Mutating a nanobody against a Bacteroides T9SS sorting domain protein

Target, a T9SS type A sorting domain-containing protein from Bacteroides cellulosilyticus (possibly one domain of it): MYRSIDINKEGNIKIKYELKQNNDISLLLYDLEGRQLFAKSAVSQLSGHYHETIQIEKQSRGKYLLIIIVGDKKYVEKIVKF

Starting nanobody, numbered sequentially along the chain: QVQLVESGGRLVQTGGSLRLSCAASGDISSETNFGWFRQAPGKEREFVAAIIGIVDFIYYADSVAGRFTISRDNAKNTVALQMNSLKPEDTAIYYCAARKVFSSSQDYAYWGQGTQVTVSS

Co-folded model of the target and the binder:
Amino acid sequence: MYRSIDINKEGNIKIKYELKQNNDISLLLYDLEGRQLFAKSAVSQLSGHYHETIQIEKQSRGKYLLIIIVGDKKYVEKIVKF
Amino acid sequence: QVQLVESGGRLVQTGGSLRLSCAASGDISSETNFGWFRQAPGKEREFVAAIIGIVDFIYYADSVAGRFTISRDNAKNTVALQMNSLKPEDTAIYYCAARKVFSSSQDYAYWGQGTQVTVSS
């Protein structure tokens, strides 16, 4: 899956991804204690390019886990907030 | 909806090992998140270890990394905490906790009653 993840200095996570075909998509964000900070899902999302912003400016500095689920495939991204 | 029962806590000497078990029942799946927390007398509950069930991602508090191992047996619906190289500072009540993947709450919603671990000098 083509994707780009950035975090800006305000602590906002910017996610760009491409769906090459219609598919189910879920975006999940966890802290290192397993608390879920964000969850968003769509069923049968059309193919195309997408942007998502997750606001974590109020969250502590540290590591976070972003999980992207496309159909039955799962992608894991480790994110550091400075 | 989810019930958690910890077992295995006891008195051990410094440098010893202990294995805690958490039996989970009710509305759980292979995607359920599990965590271990502990609370010493007069202190706040602190994080120990977690499994993010949907991707089987595991991480530990710095204070226990390299000494403790969290593991999960999906066939038995149990979560274990193997504790090695125990120190007096590890003395606490240990709690198992669970969270469903798609829930409105950010925090762990289900907690066991805890099991006491005491590490003597």

The site lies mostly on the target's strands. The nanobody's CDR2 covers target Tyr30 and a hydrophobic patch of Leu65, Ile67, Ile69 and Val76, flanked by Lys74 and Lys78. CDR3 meets target Leu28 and the stretch from Glu33 to Gln36. All structures and binding outcomes here are computed, and none has been measured. Each design mutates the template, meaning the best nanobody so far.

We begin with Gln106Thr in CDR3. Gln106 packs against target Gln36, and their backbones share a hydrogen bond. When the mutation is applied, predicted contact with the target should persist about unchanged. Threonine loses the packing but keeps the bond, suggesting that the main chain matters more here. The template stays.

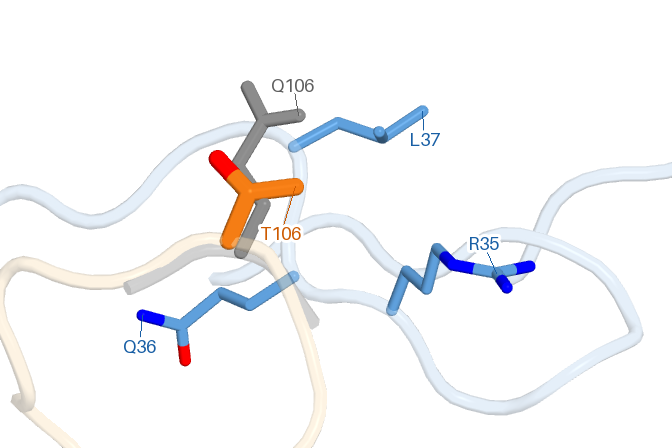
Gln106Thr beside target Arg35, Gln36 and Leu37, with the old side chain gray, the new one orange and target residues blue. Dashes in these pictures mark polar contacts in a single prediction; the text goes by what most predictions agree on, which may be fewer bonds.

Val101Pro + Gln106Thr adds a mutation at Val101, which makes a backbone hydrogen bond to target Gln36. The variant's modelled grip neither tightens nor loosens appreciably. Proline only grazes target Tyr30 and Gln36, but the binder's Phe102 and Ser103 gain backbone hydrogen bonds to Gln36, perhaps compensating. Neither mutation is kept.

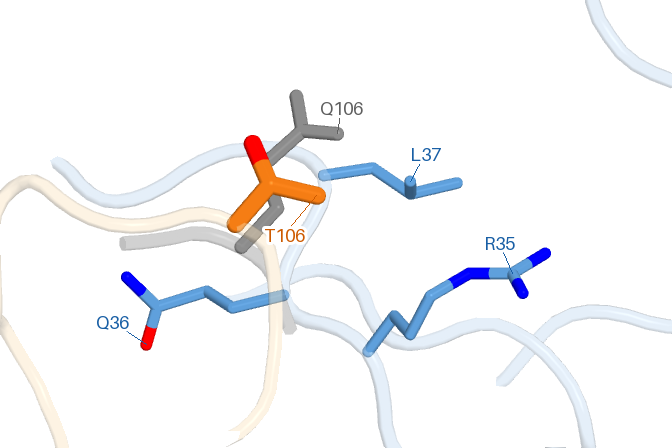
Gln106Thr near target Arg35, Gln36 and Leu37.

Glu31Asp shortens a CDR1 residue that just brushes target Lys74. It leaves predicted binding essentially unchanged and is not adopted. The aspartate has no steady target contact, and a position this peripheral probably contributes little with either acid.

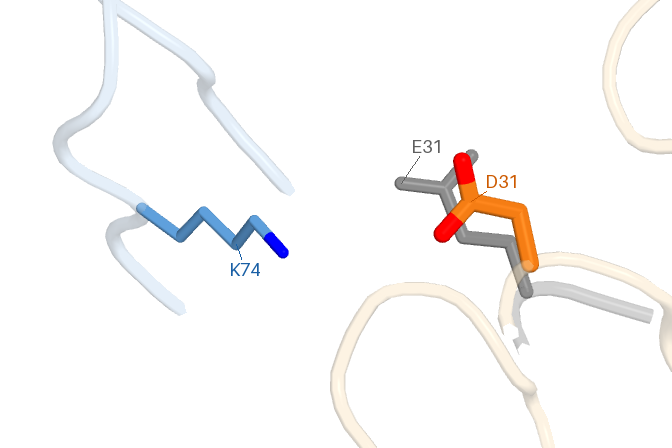
Glu31Asp and target Lys74.

Tyr59Met alters a CDR2 residue resting on target Asp31 and Leu32. With it, contact with the target is expected to strengthen. Methionine keeps Leu32, leaves Asp31 and reaches target Leu65, while the binder's Asn33 gains a hydrogen bond to target Tyr30. A flexible nonpolar chain may fit between the two leucines better than a rigid ring. This design becomes the template.

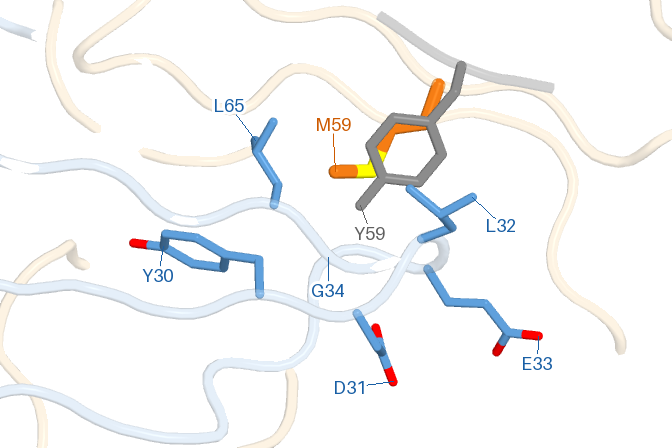
Tyr59Met among target Tyr30, Asp31, Leu32 and Leu65.

Val55Asp puts an acid in CDR2, where valine packs against target Ile67, Lys74 and Val76. The predicted grip loosens greatly, and no reliable bound structure emerges. Despite the nearby lysine, stripping water from a carboxylate to set it against hydrophobic side chains is probably too costly.

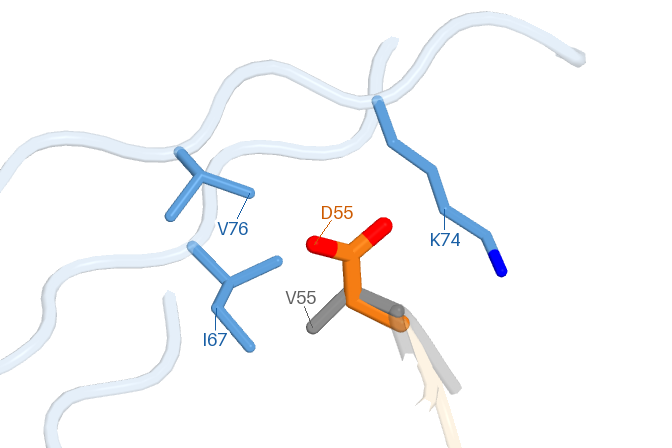
Val55Asp with target Ile67, Lys74 and Val76.

Met59Arg replaces the methionine lying against target Leu32 and Leu65. It sharply weakens predicted binding. Arginine holds Leu32 but loses Leu65, and the binder's Asn33 trades its bond with target Tyr30 for one to the backbone of Gly34. Arginine is also long and flexible, so its charged tip is the likely problem beside the leucines.

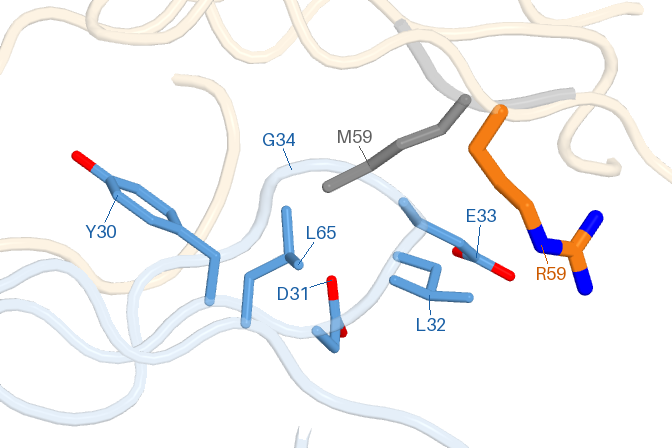
Met59Arg among target Tyr30, Asp31, Leu32 and Leu65.

Phe57Leu removes a CDR2 ring that spans target Leu65 and Lys78. When it is applied, modelled contact should weaken. Leucine retains only Leu65, and the binder's Ile54 stops packing on target Lys74. The ring seems to supply the reach needed to cover the lysine at position 78. Phe57 stays.

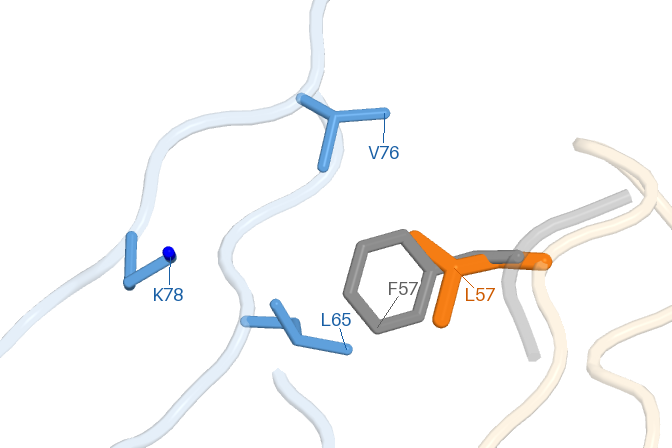
Phe57Leu near target Leu65, Val76 and Lys78.

Next comes Glu31Asp + Gln106Thr + Tyr108Phe. In the template, Glu31 has no steady partner and Gln106 lies along target Gln36, while Tyr108 in CDR3 packs on target Gly34 and hydrogen-bonds to the backbone of Glu33. The variant's computed grip tightens. Phe108 gives up that bond but stays on Gly34, Thr106 keeps its backbone bond, and the binder's Phe102 gains target Ala39.

The tyrosine hydroxyl thus appears dispensable. The other two mutations were neutral on the starting nanobody, which makes Tyr108Phe a tempting explanation, but it is not tested alone. All three enter the template.

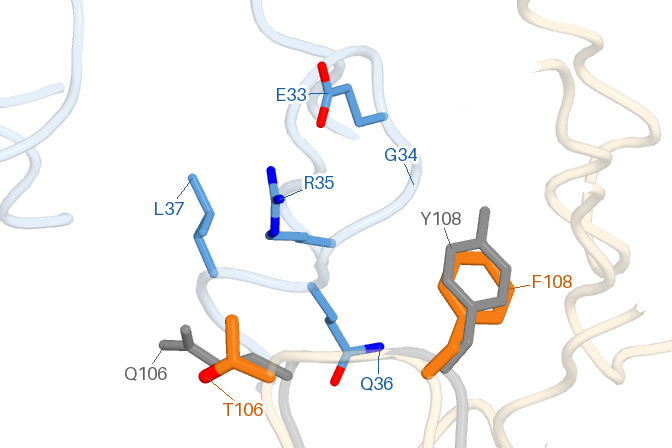
Gln106Thr and Tyr108Phe along target Glu33, Gly34, Arg35 and Gln36.

Ile52Arg + Arg99Gly changes a CDR2 isoleucine that rests on target Tyr30 and a CDR3 arginine that packs against and hydrogen-bonds to target Gln36. The pair severely weakens predicted binding, leaving no trustworthy pose. A bulky charge may not fit beside Tyr30, and glycine may make CDR3 too flexible, but the effects cannot be separated.

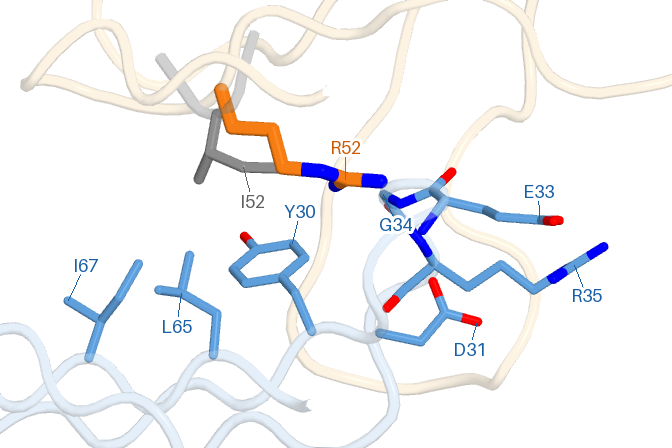
Ile52Arg, laid onto the template's pose, near target Tyr30, Gly34, Leu65 and Ile67.

Arg99Thr + Val101Pro alters that same arginine along with Val101, which now packs on target Leu28 besides its backbone bond to Gln36. With both applied, predicted contact should strengthen. Thr99 has no steady target contact, and Pro101 keeps only Leu28. However, the binder's Phe102 and Ser103 gain backbone hydrogen bonds to Gln36, and Phe102 reaches target Ser26.

The same gains accompanied the earlier proline design, so proline probably shapes the loop for them. Since that design was neutral, the improvement may also need Arg99Thr or the intervening mutations. Both changes join the template.

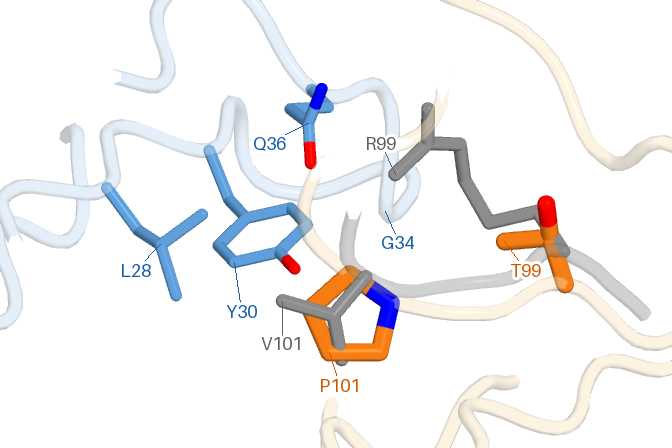
Val101Pro and Arg99Thr near target Leu28, Tyr30, Gly34 and Gln36.

Ile52Phe + Ile54Arg + Phe102Ile changes three hydrophobic residues. Ile52 touches target Tyr30, and Ile54 packs on target Ile69 and Lys74, with a backbone bond to the latter. Phe102 covers target Ser26, Leu28 and Ala39. The modelled grip loosens drastically, and the nanobody cannot be placed with confidence. Crowding at 52, positive charge beside the target's lysine and loss of the ring at 102 could each contribute.

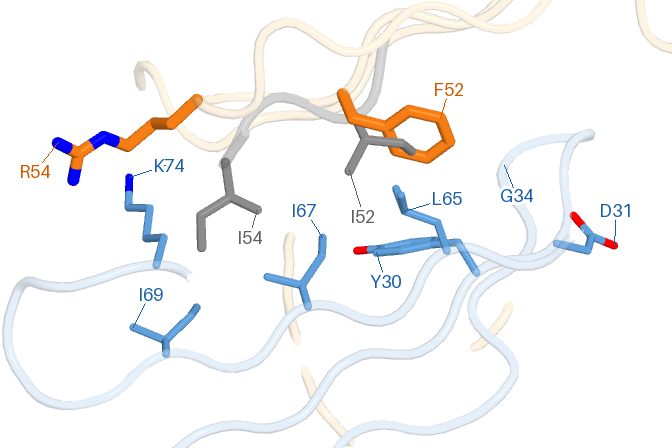
Ile54Arg and Ile52Phe, laid onto the template's pose, near target Tyr30, Ile67, Ile69 and Lys74.

Phe57Tyr adds a hydroxyl to the ring on target Leu65 and Lys78. It leaves predicted binding about the same. Tyrosine preserves both contacts, which, together with the leucine result, suggests that the aromatic ring is what counts. The template keeps phenylalanine.

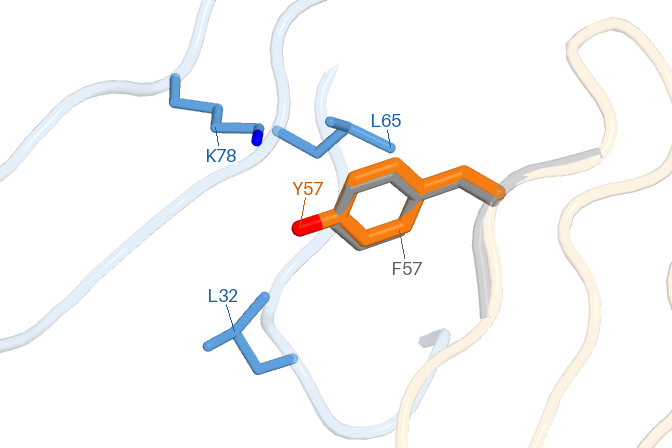
Phe57Tyr with target Leu32, Leu65 and Lys78.

Val55Gln returns to the valine against target Ile67, Lys74 and Val76. When it is applied, contact is expected to weaken greatly. No dependable pose is found. Glutamine is uncharged, so charge alone cannot explain both this and the aspartate result. The spot more likely needs a compact nonpolar group.

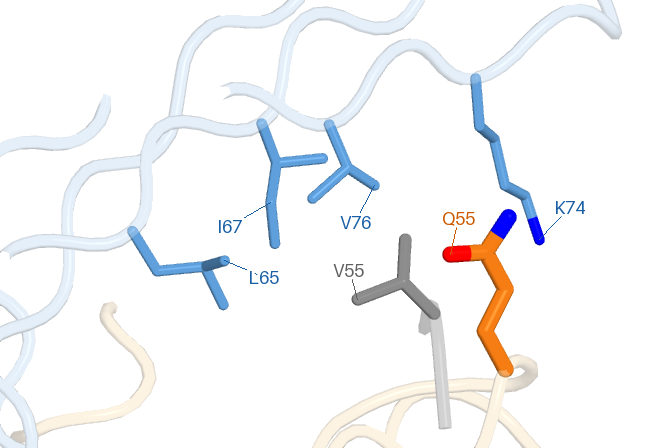
Val55Gln, laid onto the template's pose, near target Ile67, Lys74 and Val76.

Phe102Met replaces the CDR3 ring over target Ser26, Leu28 and Ala39. The variant's predicted grip loosens. Methionine keeps Leu28, Ala39 and the backbone bond to Gln36 but exchanges Ser26 for Ser41, and the binder's Thr106 loses packing on target Arg35. A broad, rigid ring may cover this strand surface better than a thin chain. Phe102 stays.

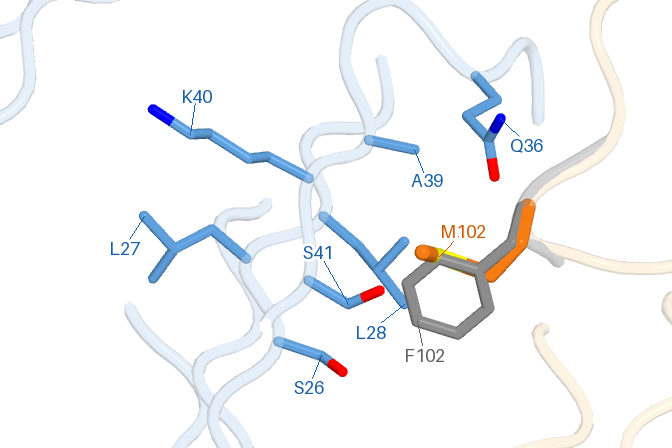
Phe102Met over target Ser26, Leu28, Ala39 and Ser41.

Ile52Val + Ile54Phe + Ser103Asp changes the isoleucine on target Tyr30, the isoleucine on target Ile69 and Lys74, and the serine with a backbone bond to target Gln36. The combination greatly weakens computed binding. Val52 keeps Tyr30, while Phe54 packs on Leu28 and Ile69 and retains its backbone bond to Lys74. Asp103 hardly reaches Gln36, Phe102 loses its bond there, and Pro101 leaves Leu28. Either the new ring or the acid might be displacing CDR3.

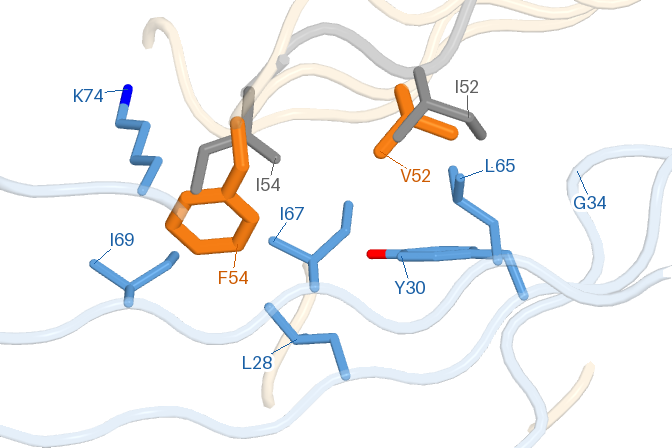
Ile54Phe and Ile52Val near target Leu28, Tyr30, Ile69 and Lys74.

Ile54Val + Phe108Ala shrinks the residue on target Ile69 and Lys74 and the ring on target Gly34. With these applied, predicted contact should weaken sharply. Val54 shifts its packing to Ile67, though its backbone bond survives. Ala108 makes no steady contact, and the binder's Thr106 loses its backbone bond to target Gln36. Glycine leaves room for a ring to lie close, and removing that ring may unseat CDR3, although neither mutation is isolated.

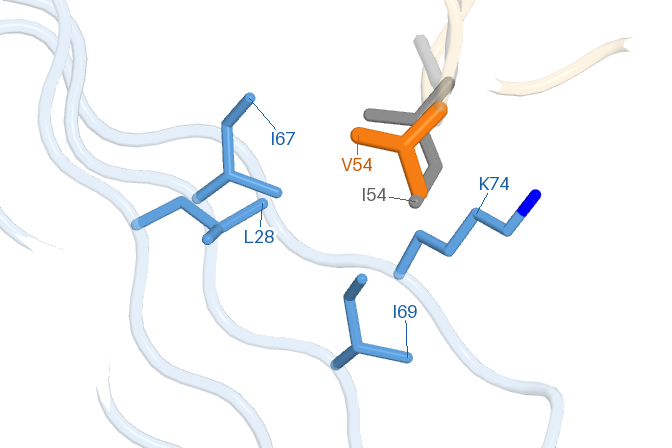
Ile54Val near target Leu28, Ile67, Ile69 and Lys74.

Phe102Tyr + Ser103Thr modifies the ring on target Ser26, Leu28 and Ala39 and its neighbor, both linked by backbone bonds to target Gln36. The modelled grip loosens. Both bonds persist, and Tyr102 adds one to Ser26, but it loses Ala39 while Pro101 slips off Leu28. The new hydrogen bond may not repay the lost packing, though the threonine could share responsibility.

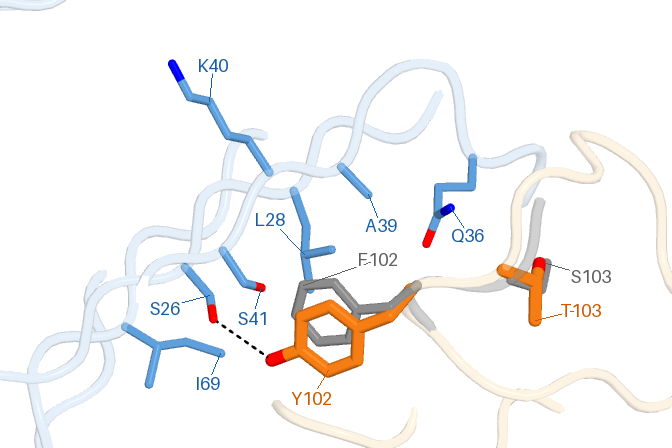
Phe102Tyr and Ser103Thr near target Ser26, Leu28, Gln36 and Ala39.

Val55Ala + Phe57Leu + Asp107Ser trims the valine on target Ile67, Lys74 and Val76, the ring on target Leu65 and Lys78, and a CDR3 aspartate that forms a salt bridge with target Arg35. Together they markedly weaken predicted binding. Ala55 retains only Ile67, Leu57 only Leu65, and Ser107 no steady partner. Phe57Leu was already unfavorable alone, and the lost valine packing and salt bridge plausibly add to the cost.

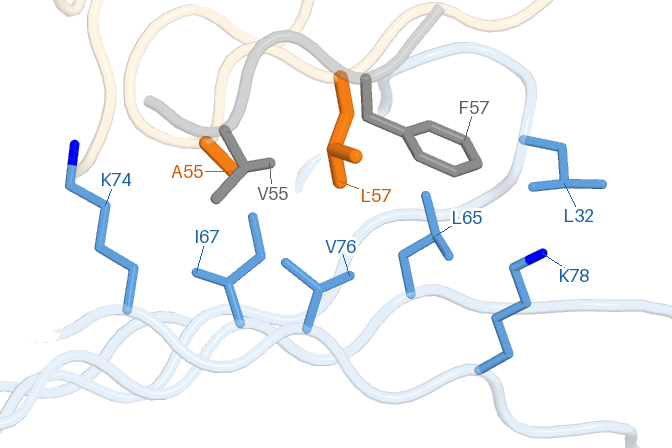
Val55Ala and Phe57Leu near target Leu65, Ile67, Lys74, Val76 and Lys78.

Val55Asp + Ser103Thr changes the valine on target Ile67, Lys74 and Val76 and the serine bonded to target Gln36. When both are applied, contact is predicted to weaken greatly. No credible pose results. Val55Asp did the same alone on an earlier template, so it probably suffices, and we learn little about Ser103Thr.

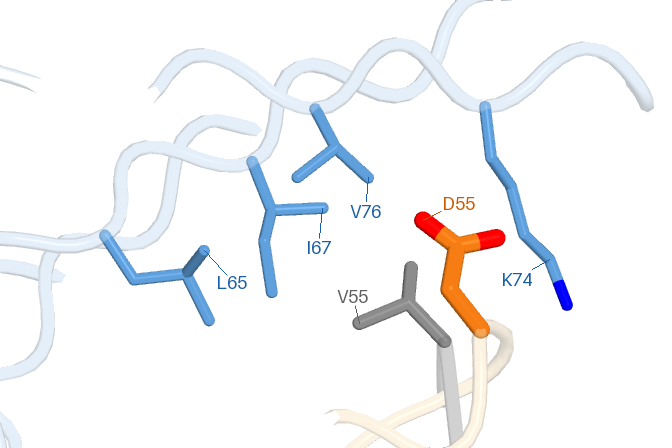
Val55Asp, laid onto the template's pose, near target Leu65, Ile67, Lys74 and Val76.

The best design overall carries Glu31Asp + Tyr59Met + Arg99Thr + Val101Pro + Gln106Thr + Tyr108Phe. It is predicted to bind far better than the starting nanobody, with a confidently modelled interface.

Its sequence: QVQLVESGGRLVQTGGSLRLSCAASGDISSDTNFGWFRQAPGKEREFVAAIIGIVDFIMYADSVAGRFTISRDNAKNTVALQMNSLKPEDTAIYYCAATKPFSSSTDFAYWGQGTQVTVSS

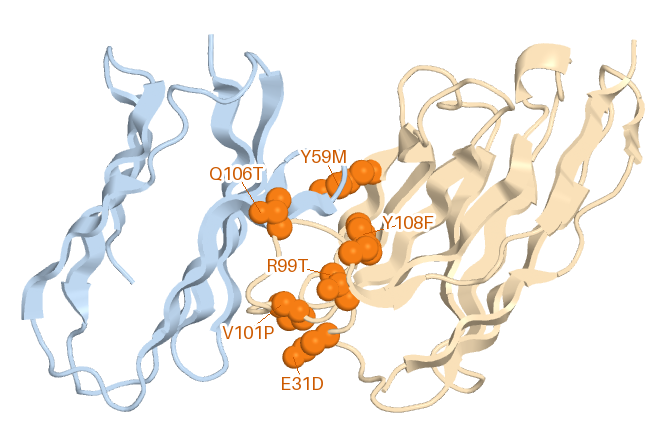
The final complex, with the target pale blue, the nanobody pale orange and side chains that differ from the start as orange spheres.

The predictions favor close hydrophobic cover from CDR2. The clearest preferences are a compact valine at binder position 55 against target Ile67 and Val76, an aromatic ring at 57 across target Leu65 and Lys78, and methionine at 59 beside target Leu32. Isoleucines at 52 and 54, on target Tyr30 and Ile69, look worth keeping, though they were changed only in combinations.

In CDR3, the predictions favor backbone hydrogen bonds from positions 102, 103 and 106 to target Gln36, with Pro101 and Thr99 adopted as a pair. Phenylalanine suits position 102 over target Leu28. The ring at 108 on target Gly34 and the acid at 107 beside target Arg35 also seem useful, again on combined evidence. The changes to avoid are polar or charged groups at 55, arginine at 59, and replacing the rings at 57 or 102 with aliphatic chains.